Engineer: The target is a Tubby C 2 family protein, with this sequence: MSEFFIQEQQLSNVTRTLVKDEDGKSLFLLVGRWGTRGDALSLYTMSGELVASIRQTSFAFGSRFELYKGFEKVGVLRKILNLNADFYYIQHMHWTVLGDIKNHRYSIYQVNHKVMAMSKATLFSGDYFSLDVTNDEDAPLCICVAAVLDYWLYNKKKKQDHKPIIGWGTC

The starting nanobody is: EVQLVESGGGLVQPGGSLTLSCAASGFTLIILAMAWYRQAPGKKRELVAFIVITGTTSYMDSVKGRFTISRDNAKNSVYLQMNSLRAEDTAVYYCAAFEPDADDFSWGQGTLVTVSS

The two are predicted to dock like this:
């Protein structure tokens, strides 16, 4: 079980964001190219190795994103139920996103086992999103899912601005 | 295969109350979420409320505060308590269930709710 931290910041058209450990060491770089079909968010190690990505494959009905570990497709994120809160499911991986997604207080489960918990934290004299990941090997995909959910919330609010904004920190 | 059986629909006056029930059977592992949808004549089916396995509930704006969704694990049932009913609540109400391995929802047959004086 490890925690991963991404600095909270004002929403902008940021194309890269660092992911840090609890000591402030940079572990991953999240690079965003989004706003049209075929765009992706990609997660790299600090040495430049692609470890995960998430691609928008939406058609006009478009709540589908493909998840990749390296270049291997491992799942499909779907919005299943949408009211004041949303229920998301990741096919093939059998992951479920539950909770208060818009306020960054949610969890990912595989059936009944917690995979990740999202919350806000104040760390290193700043505000961060904290991802508490049960098994570290799941961290790259958890980060990608979190980023897409943030992009999705932004797109729902702005609708006409086709540029996803990740309000996540840079260092 | 999941089977869903709804009951509790009927005719009620404005301001009245009804409780809809949905009994689930035939599921293989667990049901991650259960929902109530409704469809009025000539309109598309709309999501009214849902409850996930963690107990979290959500409601459409027009029913919030009047309707309550709940789940009884001992009876494998979901309920919709409908209070302060209005004419616009008239619809066929459908129960839906979502399993971990399913590509789609499982649906009940529907139960008619008519709100009329």
């Amino acid at each position: 079980m490890s925690e991963f931290f991404i600095q909270e910041q004002q929403l902008s058209n940021v194309t890269r964001t660092l992911v840090k450990d609890e000591d402030g060491k940079s572990l991953f770089l999240l690079v965003g190219r989004w706003g049209t079909r075929g765009d992706a968010l990609s997660l790299y190690t600090m040495s430049g190795e692609l470890v995960a990505s998430i691609r928008q494959t939406s058609f006009a009905f478009g709540s589908r994103f493909e998840l990749y570990k390296g270049f291997e497709k491992v799942g499909v994120l779907r919005k299943i139920l949408n009211l004041n809160a949303d229920f998301y499911y990741i096919q093939h991986m059998h992951w479920t996103v539950l909770g208060d997604i818009k306020n960054h207080r949610y969890s990912i489960y595989q059936v009944n086992h917690k995979v990740m918990a999202m919350s806000k934290a104040t760390l290193f004299s700043g505000d961060y999103f904290s991802l508490d990941v049960t098994n570290d090997e799941d961290a790259p995909l958890c980060i990608c899912v979190a980023a897409v959910l943030d992009y999705w919330l932004y797109n729902k609010k702005k609708k006409q601005d086709h540029k996803p904004i990740i309000g996540w920190g840079t260092c | 295969e999941v089977q869903l059986v709804e009951s509790g629909g009927g005719l009620v006056q404005p301001g009245g109350s009804l409780t809809l029930s949905c009994a689930a059977s035939g599921f293989t592992l667990i049901i991650l979420a259960m929902a109530w949808y409704r469809q009025a004549p000539g309109k598309k089916r709309e999501l009214v409320a849902f409850i996930v396995i963690t107990g979290t509930t959500s409601y459409m704006d027009s029913v919030k505060g009047r309707f309550t969704i709940s789940r009884d694990n001992a009876k494998n049932s979901v309920y919709l308590q409908m209070n302060s009913l209005r004419a616009e609540d008239t619809a066929v109400y459908y129960c839906a269930a979502f399993e971990p391995d399913a590509d789609d929802f499982s649906w009940g047959q529907g139960t008619l709710v008519t709100v009329s004086s």

Analyst: Every structure and binding outcome here is a computed prediction, and none is a measurement.

Engineer: What does A33D, in the binder's CDR1, do?

Analyst: It is predicted to weaken binding sharply. A33 rests against target F87, whereas the aspartate design has no reliable placement on the target. Burying a charge beside an aromatic ring is probably too costly. The starting design remains the current lead.

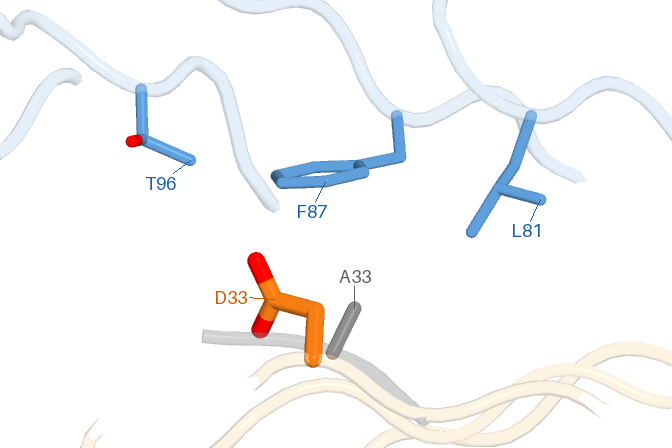
A33D is overlaid on the earlier pose, with the old side chain in gray, the new one in orange and target L81, F87 and T96 in blue. These views use one predicted model apiece and draw its polar contacts as dashes; the text goes by what most predictions agree on, which may be fewer bonds.

Engineer: And F98W, in CDR3?

Analyst: That design ranks far lower. Binder F98 lies against target I80, F87 and Y89, and with tryptophan no convincing complex emerges. The side chain is still aromatic, so the larger ring may simply not fit.

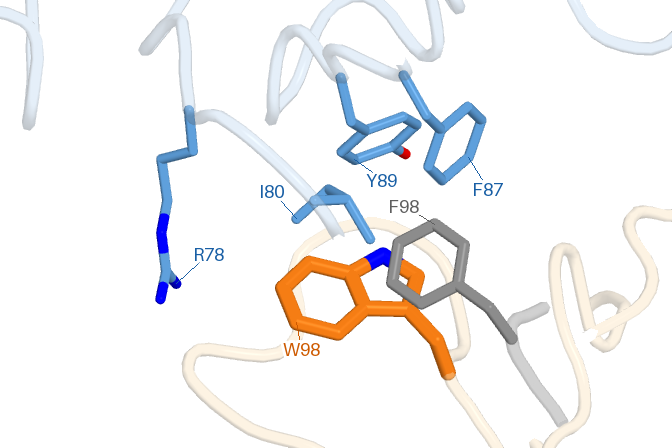
F98W is shown with target R78, I80, F87 and Y89.

Engineer: What about P100D, further along that loop?

Analyst: Computed binding goes up. The proline only grazes target Y89 and H94, while aspartate hydrogen-bonds to both and sits against H94. Neighboring binder D101 also gains a backbone hydrogen bond to Y89 and contact with H94. These target rings carry polar groups, which likely suit a carboxylate. This design becomes the current lead.

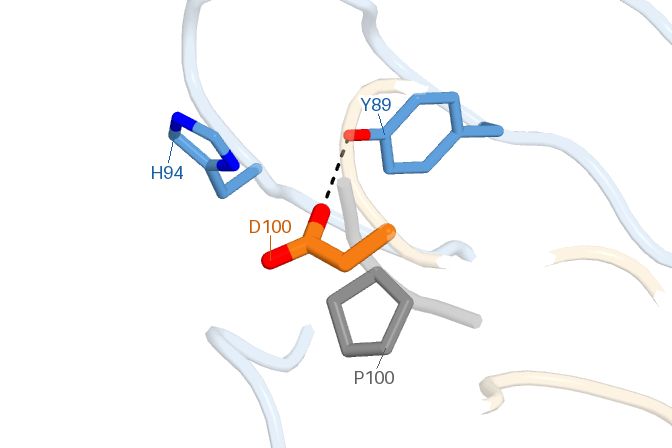
P100D is shown beside target Y89 and H94.

Engineer: How does framework Y59L fare with D100K and D103R in CDR3?

Analyst: The combination is computed to be strongly unfavorable. K100 still touches target H94 but lacks the hydrogen bonds to it and Y89, and binder D101 loses contact with H94. R103 keeps its backbone bond to target R78 but loses the bond to Q91, while L59 gains a backbone bond to target N84. The charge reversals plausibly cause the drop, though no edit is isolated.

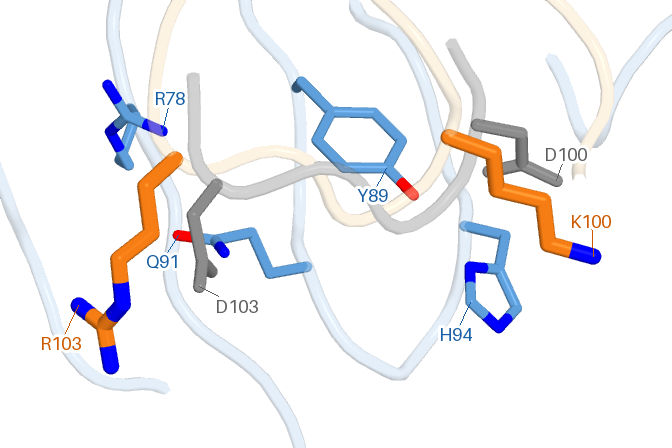
D100K and D103R appear with target R78, Y89, Q91 and H94.

Engineer: What happens with L32I, V52E and D101E, one in each CDR?

Analyst: Computed binding falls steeply. I32 preserves the contact with target Y89. V52 touches target F87 and L98, but glutamate keeps only F87, putting a charge on a nonpolar patch. E101 gives up target Y89 and H94 for a hydrogen bond to the H92 backbone. Binder S58 also loses its hydrogen bonds, so several changes could contribute.

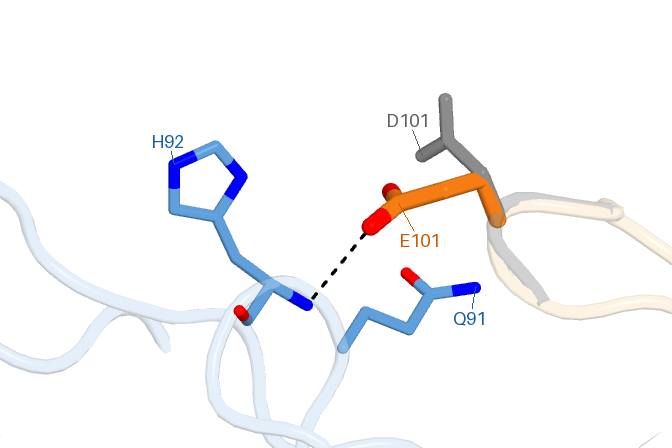
D101E is shown near target Q91 and H92, with the old binder overlaid on the new pose.

Engineer: And D101G alone?

Analyst: It ranks about level with the current lead, which stays in place. Glycine loses the contact with target H94 but retains the backbone hydrogen bond to Y89. That suggests the backbone matters more here than the aspartate side chain.

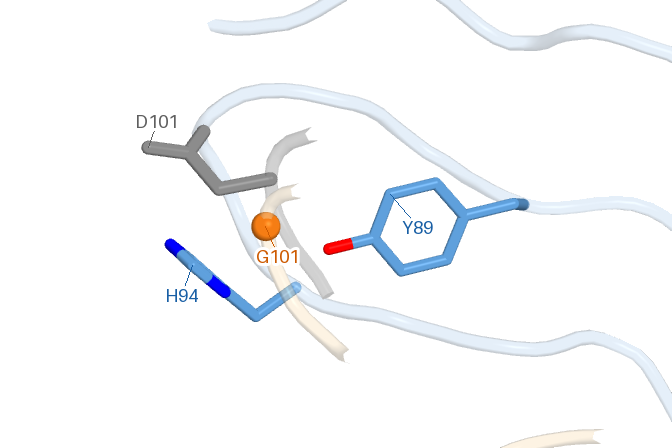
D101G appears beside target Y89 and H94.

Engineer: Suppose D101G comes with I30P in CDR1 and T54L in CDR2?

Analyst: That design ranks higher, and all three edits enter the current lead. P30 touches target V111 as isoleucine does, and G101 keeps its backbone bond. Position 54 moves from target L98 to Y109 and N112. Leucine's longer nonpolar reach may help, but its effect cannot be separated from that of the accompanying edits.

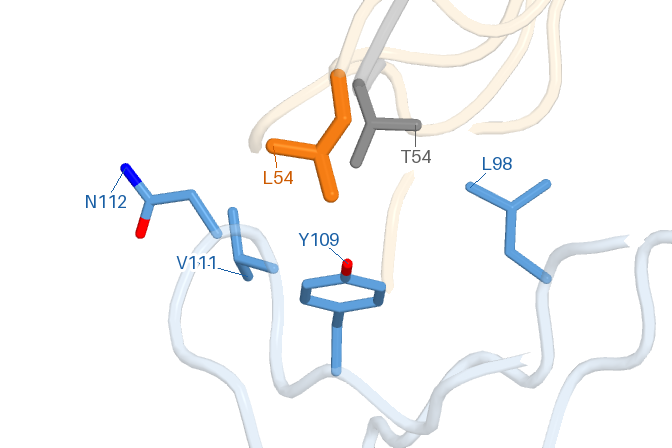
T54L is shown with target L98, Y109, V111 and N112.

Engineer: What does A33L do in CDR1?

Analyst: It is predicted to strengthen binding and is carried forward. Leucine keeps alanine's contact with target F87 and also reaches L81, although binder F50 no longer touches F87. Given the aspartate result, this spot appears to favor a nonpolar side chain that fills more space than alanine.

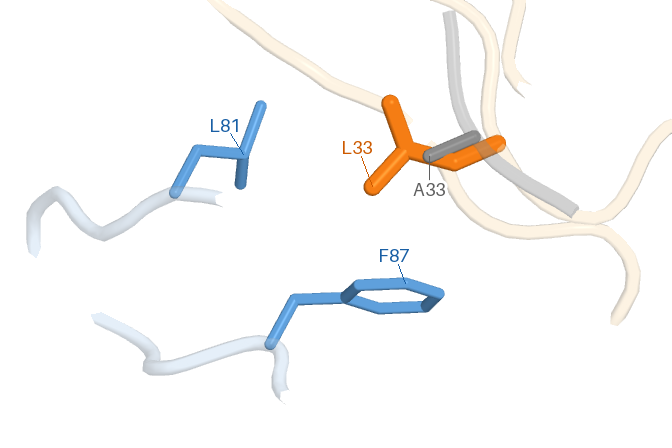
A33L appears with target L81 and F87.

Engineer: How about L32N in CDR1, T56P in CDR2 and Y59R?

Analyst: Computed binding drops a long way. The binder shifts, with N32 adding a hydrogen bond to target Q91, P56 reaching target Y109 and V111, and R59 trading its backbone bond to target N84 for contact with L98. Meanwhile, binder L33 and L47 lose target L81. The new contacts apparently cannot make up for the original fit, though which edit moves the binder is unclear.

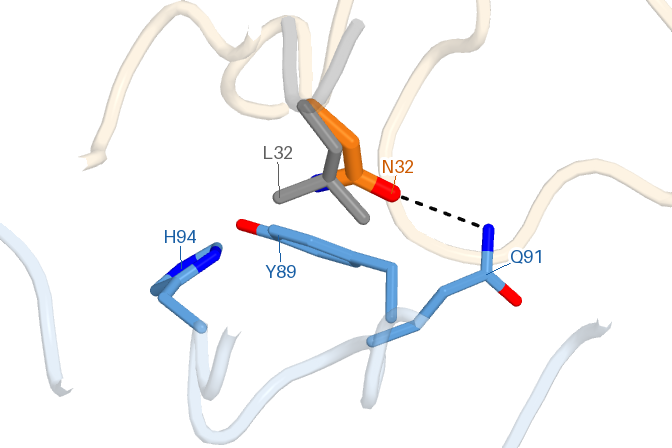
L32N is shown near target Y89, Q91 and H94, with the old binder superimposed on the new pose.

Engineer: What comes of S58A in CDR2, with D100I and G101E?

Analyst: The design ranks far below the current lead. A58 still touches target L83 but has no hydroxyl to bond with the N84 and A85 backbone. I100 rests on target H94 without aspartate's hydrogen bonds, and E101 loses the backbone bond to target Y89. Removing polar anchors from two loops at once probably explains the decline.

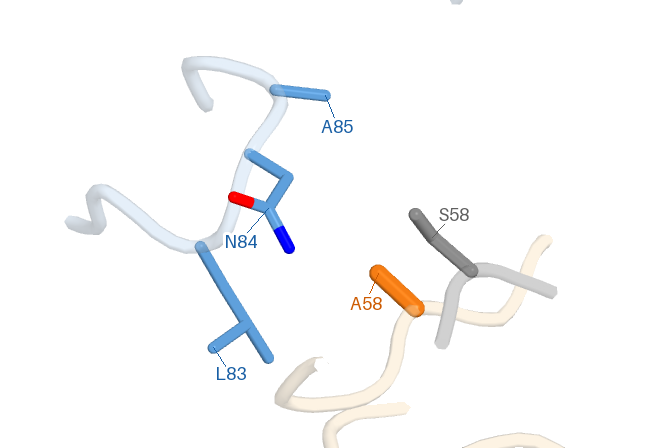
S58A appears beside target L83, N84 and A85.

Engineer: And T56Q, Y59A and F98S together?

Analyst: They are computed to be highly unfavorable, leaving no dependable pose. In the current lead, T56 touches target L98, the Y59 backbone bonds to target N84, and F98 lies against target I80 and Y89. Losing the phenyl ring is a reasonable suspect, but the other edits may share the blame.

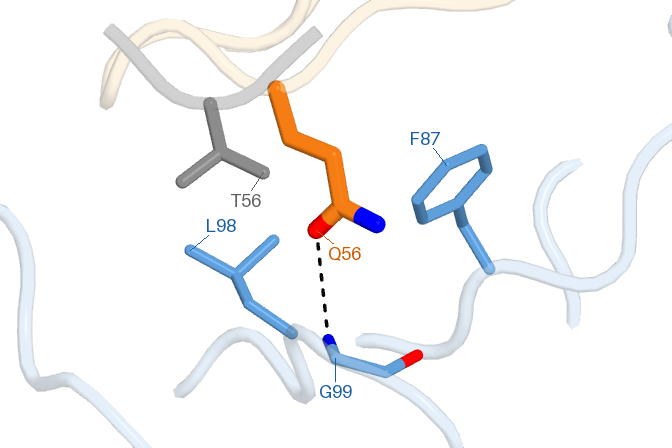
T56Q is shown with target F87, L98 and G99.

Engineer: What about S58V, G101I and D103W?

Analyst: They are predicted to weaken binding greatly. In a shifted pose, W103 spreads over target R78, I80 and Q91 and bonds to the K79 backbone. However, V58 leaves the target's L83 to A85 loop for L98, I101 has no lasting contact, and binder L33 loses target L81. A large new contact surface seems a poor exchange for those interactions.

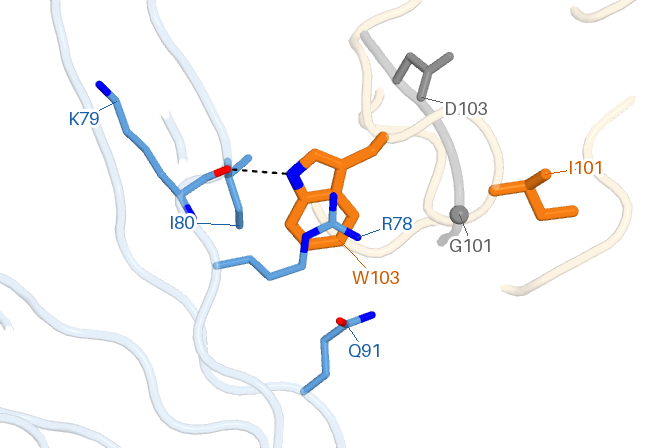
D103W and G101I appear with target R78, K79, I80 and Q91, with the old binder overlaid on the new pose.

Engineer: How does S58Y do by itself?

Analyst: It ranks much lower, and its placement is uncertain. Serine tucks against target L83 while bonding to the N84 and A85 backbone. Tyrosine also has a hydroxyl, but its bulky ring probably holds that group too far out to do the same job.

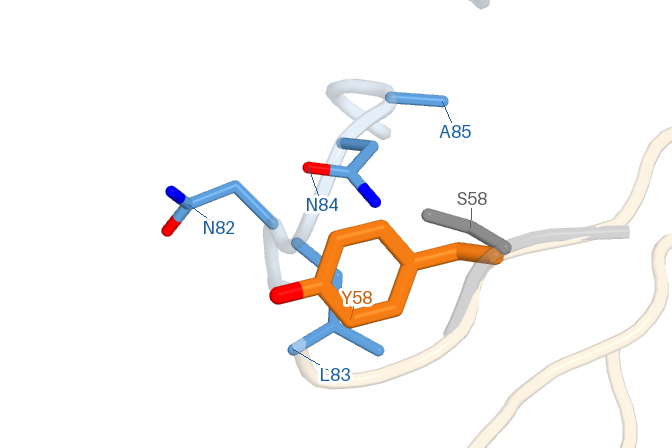
S58Y is overlaid on the earlier pose beside target N82, L83, N84 and A85.

Engineer: What follows from L33W with L54D and T56V?

Analyst: Computed binding goes down sharply. In the current lead, L33 meets target L81 and F87, L54 meets target Y109 and N112, and T56 meets target L98. The variant gives no trustworthy complex to compare. Tryptophan may overfill its space, or aspartate may suit leucine's site poorly.

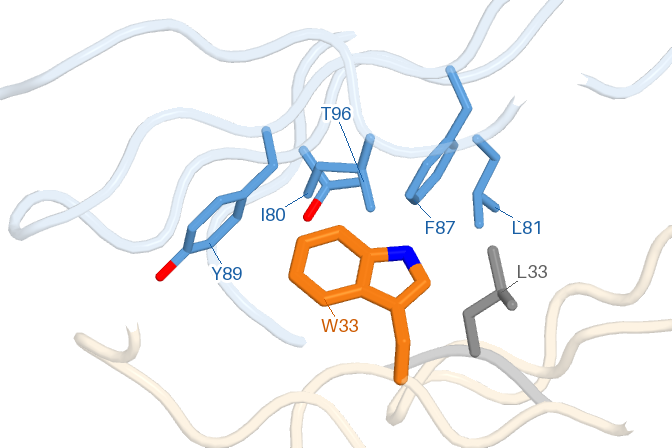
L33W is shown with target I80, L81, F87, Y89 and T96.

Engineer: And F50Y in CDR2, with D104E and F105Y in CDR3?

Analyst: That set is computed to be very unfavorable. Y50 keeps target L81 and L83 and hydrogen-bonds to the A85 backbone. Position 104 goes from brushing target R78 to having no stable partner, and Y105 keeps target I80 but loses L81. Hydroxyls may be costly to bury here, but these modest contact changes do not fully explain so large a drop.

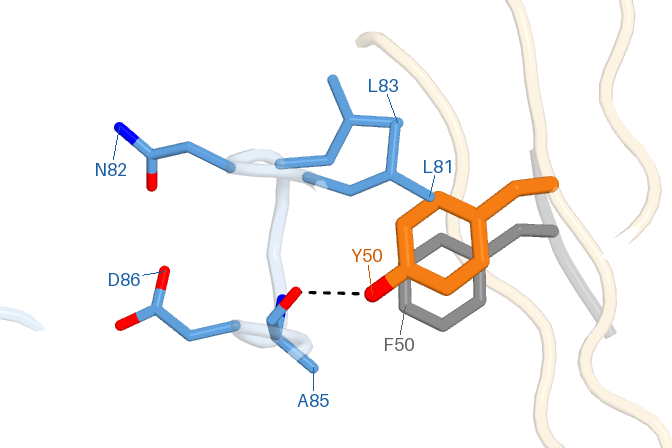
F50Y appears with target L81, N82, L83, A85 and D86.

Engineer: What does Y59M change?

Analyst: Computed binding is essentially unchanged, and the current lead keeps tyrosine. Methionine makes the same hydrogen bond to target N84. The bond comes from the binder's backbone, which likely explains the tolerance.

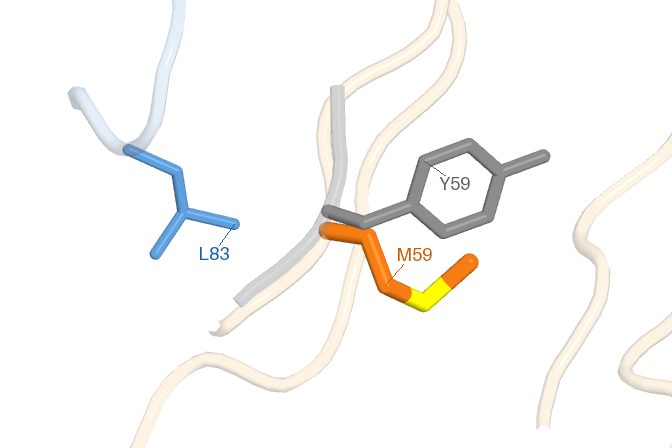
Y59M is shown near target L83.

Engineer: How about F98Q?

Analyst: It is predicted to weaken binding severely. Glutamine replaces the ring lying against target I80 and Y89 with a flexible polar chain, and no well-defined pose results. Together with F98W, this suggests that the site depends on both nonpolar character and size.

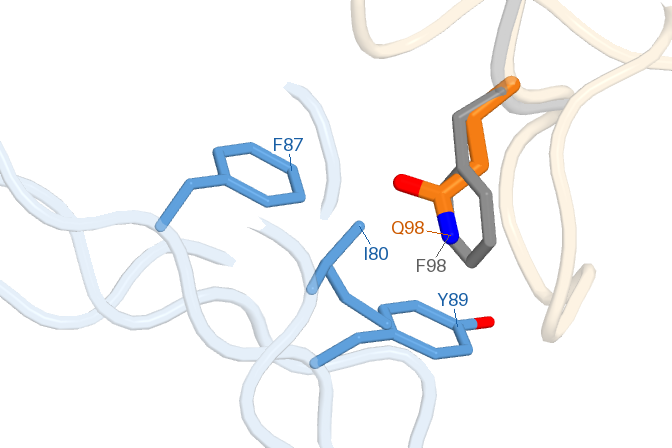
F98Q is superimposed on the earlier pose near target I80, F87 and Y89.

Engineer: And F50I?

Analyst: The design ranks far lower. F50 spans target L81, L83 and A85, while isoleucine touches F87 instead. Binder S58 also loses its contact with target L83 and its bond to the N84 backbone. The flat ring may support this region in a way that a branched chain cannot.

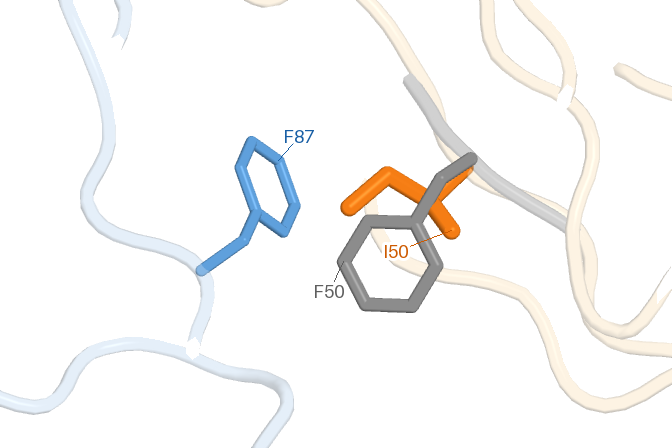
F50I appears beside target F87, with the old binder overlaid on the new pose.

Engineer: Which design ranks highest overall?

Analyst: The one carrying I30P, A33L, T54L, P100D and D101G. It ranks far above the start, and its interface is predicted with confidence. Its sequence is: EVQLVESGGGLVQPGGSLTLSCAASGFTLPILLMAWYRQAPGKKRELVAFIVILGTTSYMDSVKGRFTISRDNAKNSVYLQMNSLRAEDTAVYYCAAFEDGADDFSWGQGTLVTVSS

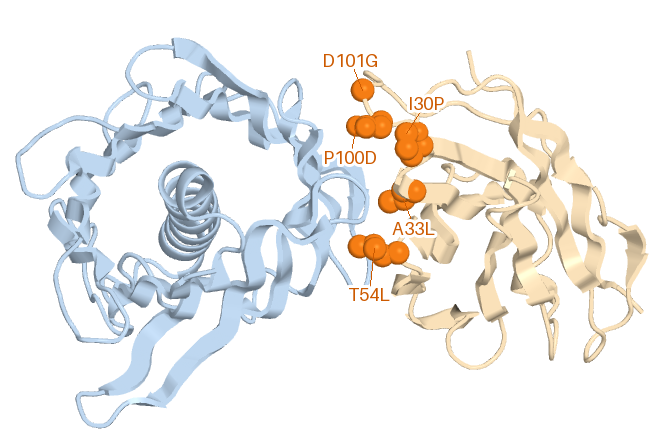
The whole final complex shows the target in pale blue and the binder in pale orange, with side chains that differ from the start as orange spheres.

Engineer: So what does this target want from a binder?

Analyst: The predictions favor closely fitted nonpolar side chains over target I80, L81, L83, F87 and Y89. Single edits support leucine at binder position 33 and phenylalanine at 50 and 98, and binder L47 and F105 complete that surface. Binder P30, L32, V52, I53, L54 and T56 cover the neighboring patch around target L98, Y109 and V111, though their individual preferences are less certain.

The favored polar anchors are a small serine at binder position 58, facing the target's N84 and A85 backbone, and aspartate at 100, facing target Y89 and H94. Binder D103 adds hydrogen bonds to target R78 and Q91. Binder positions 59 and 101 bond through their backbones and tolerate methionine and glycine, respectively.

On the binder, the predictions argue against a negative charge at 33, isoleucine at 50, a bulky ring at 58, and a larger or polar side chain at 98. They also disfavor combinations that strip the hydrogen bonds from 58 or 100, or that gain new contacts while pulling the binder away from target L81.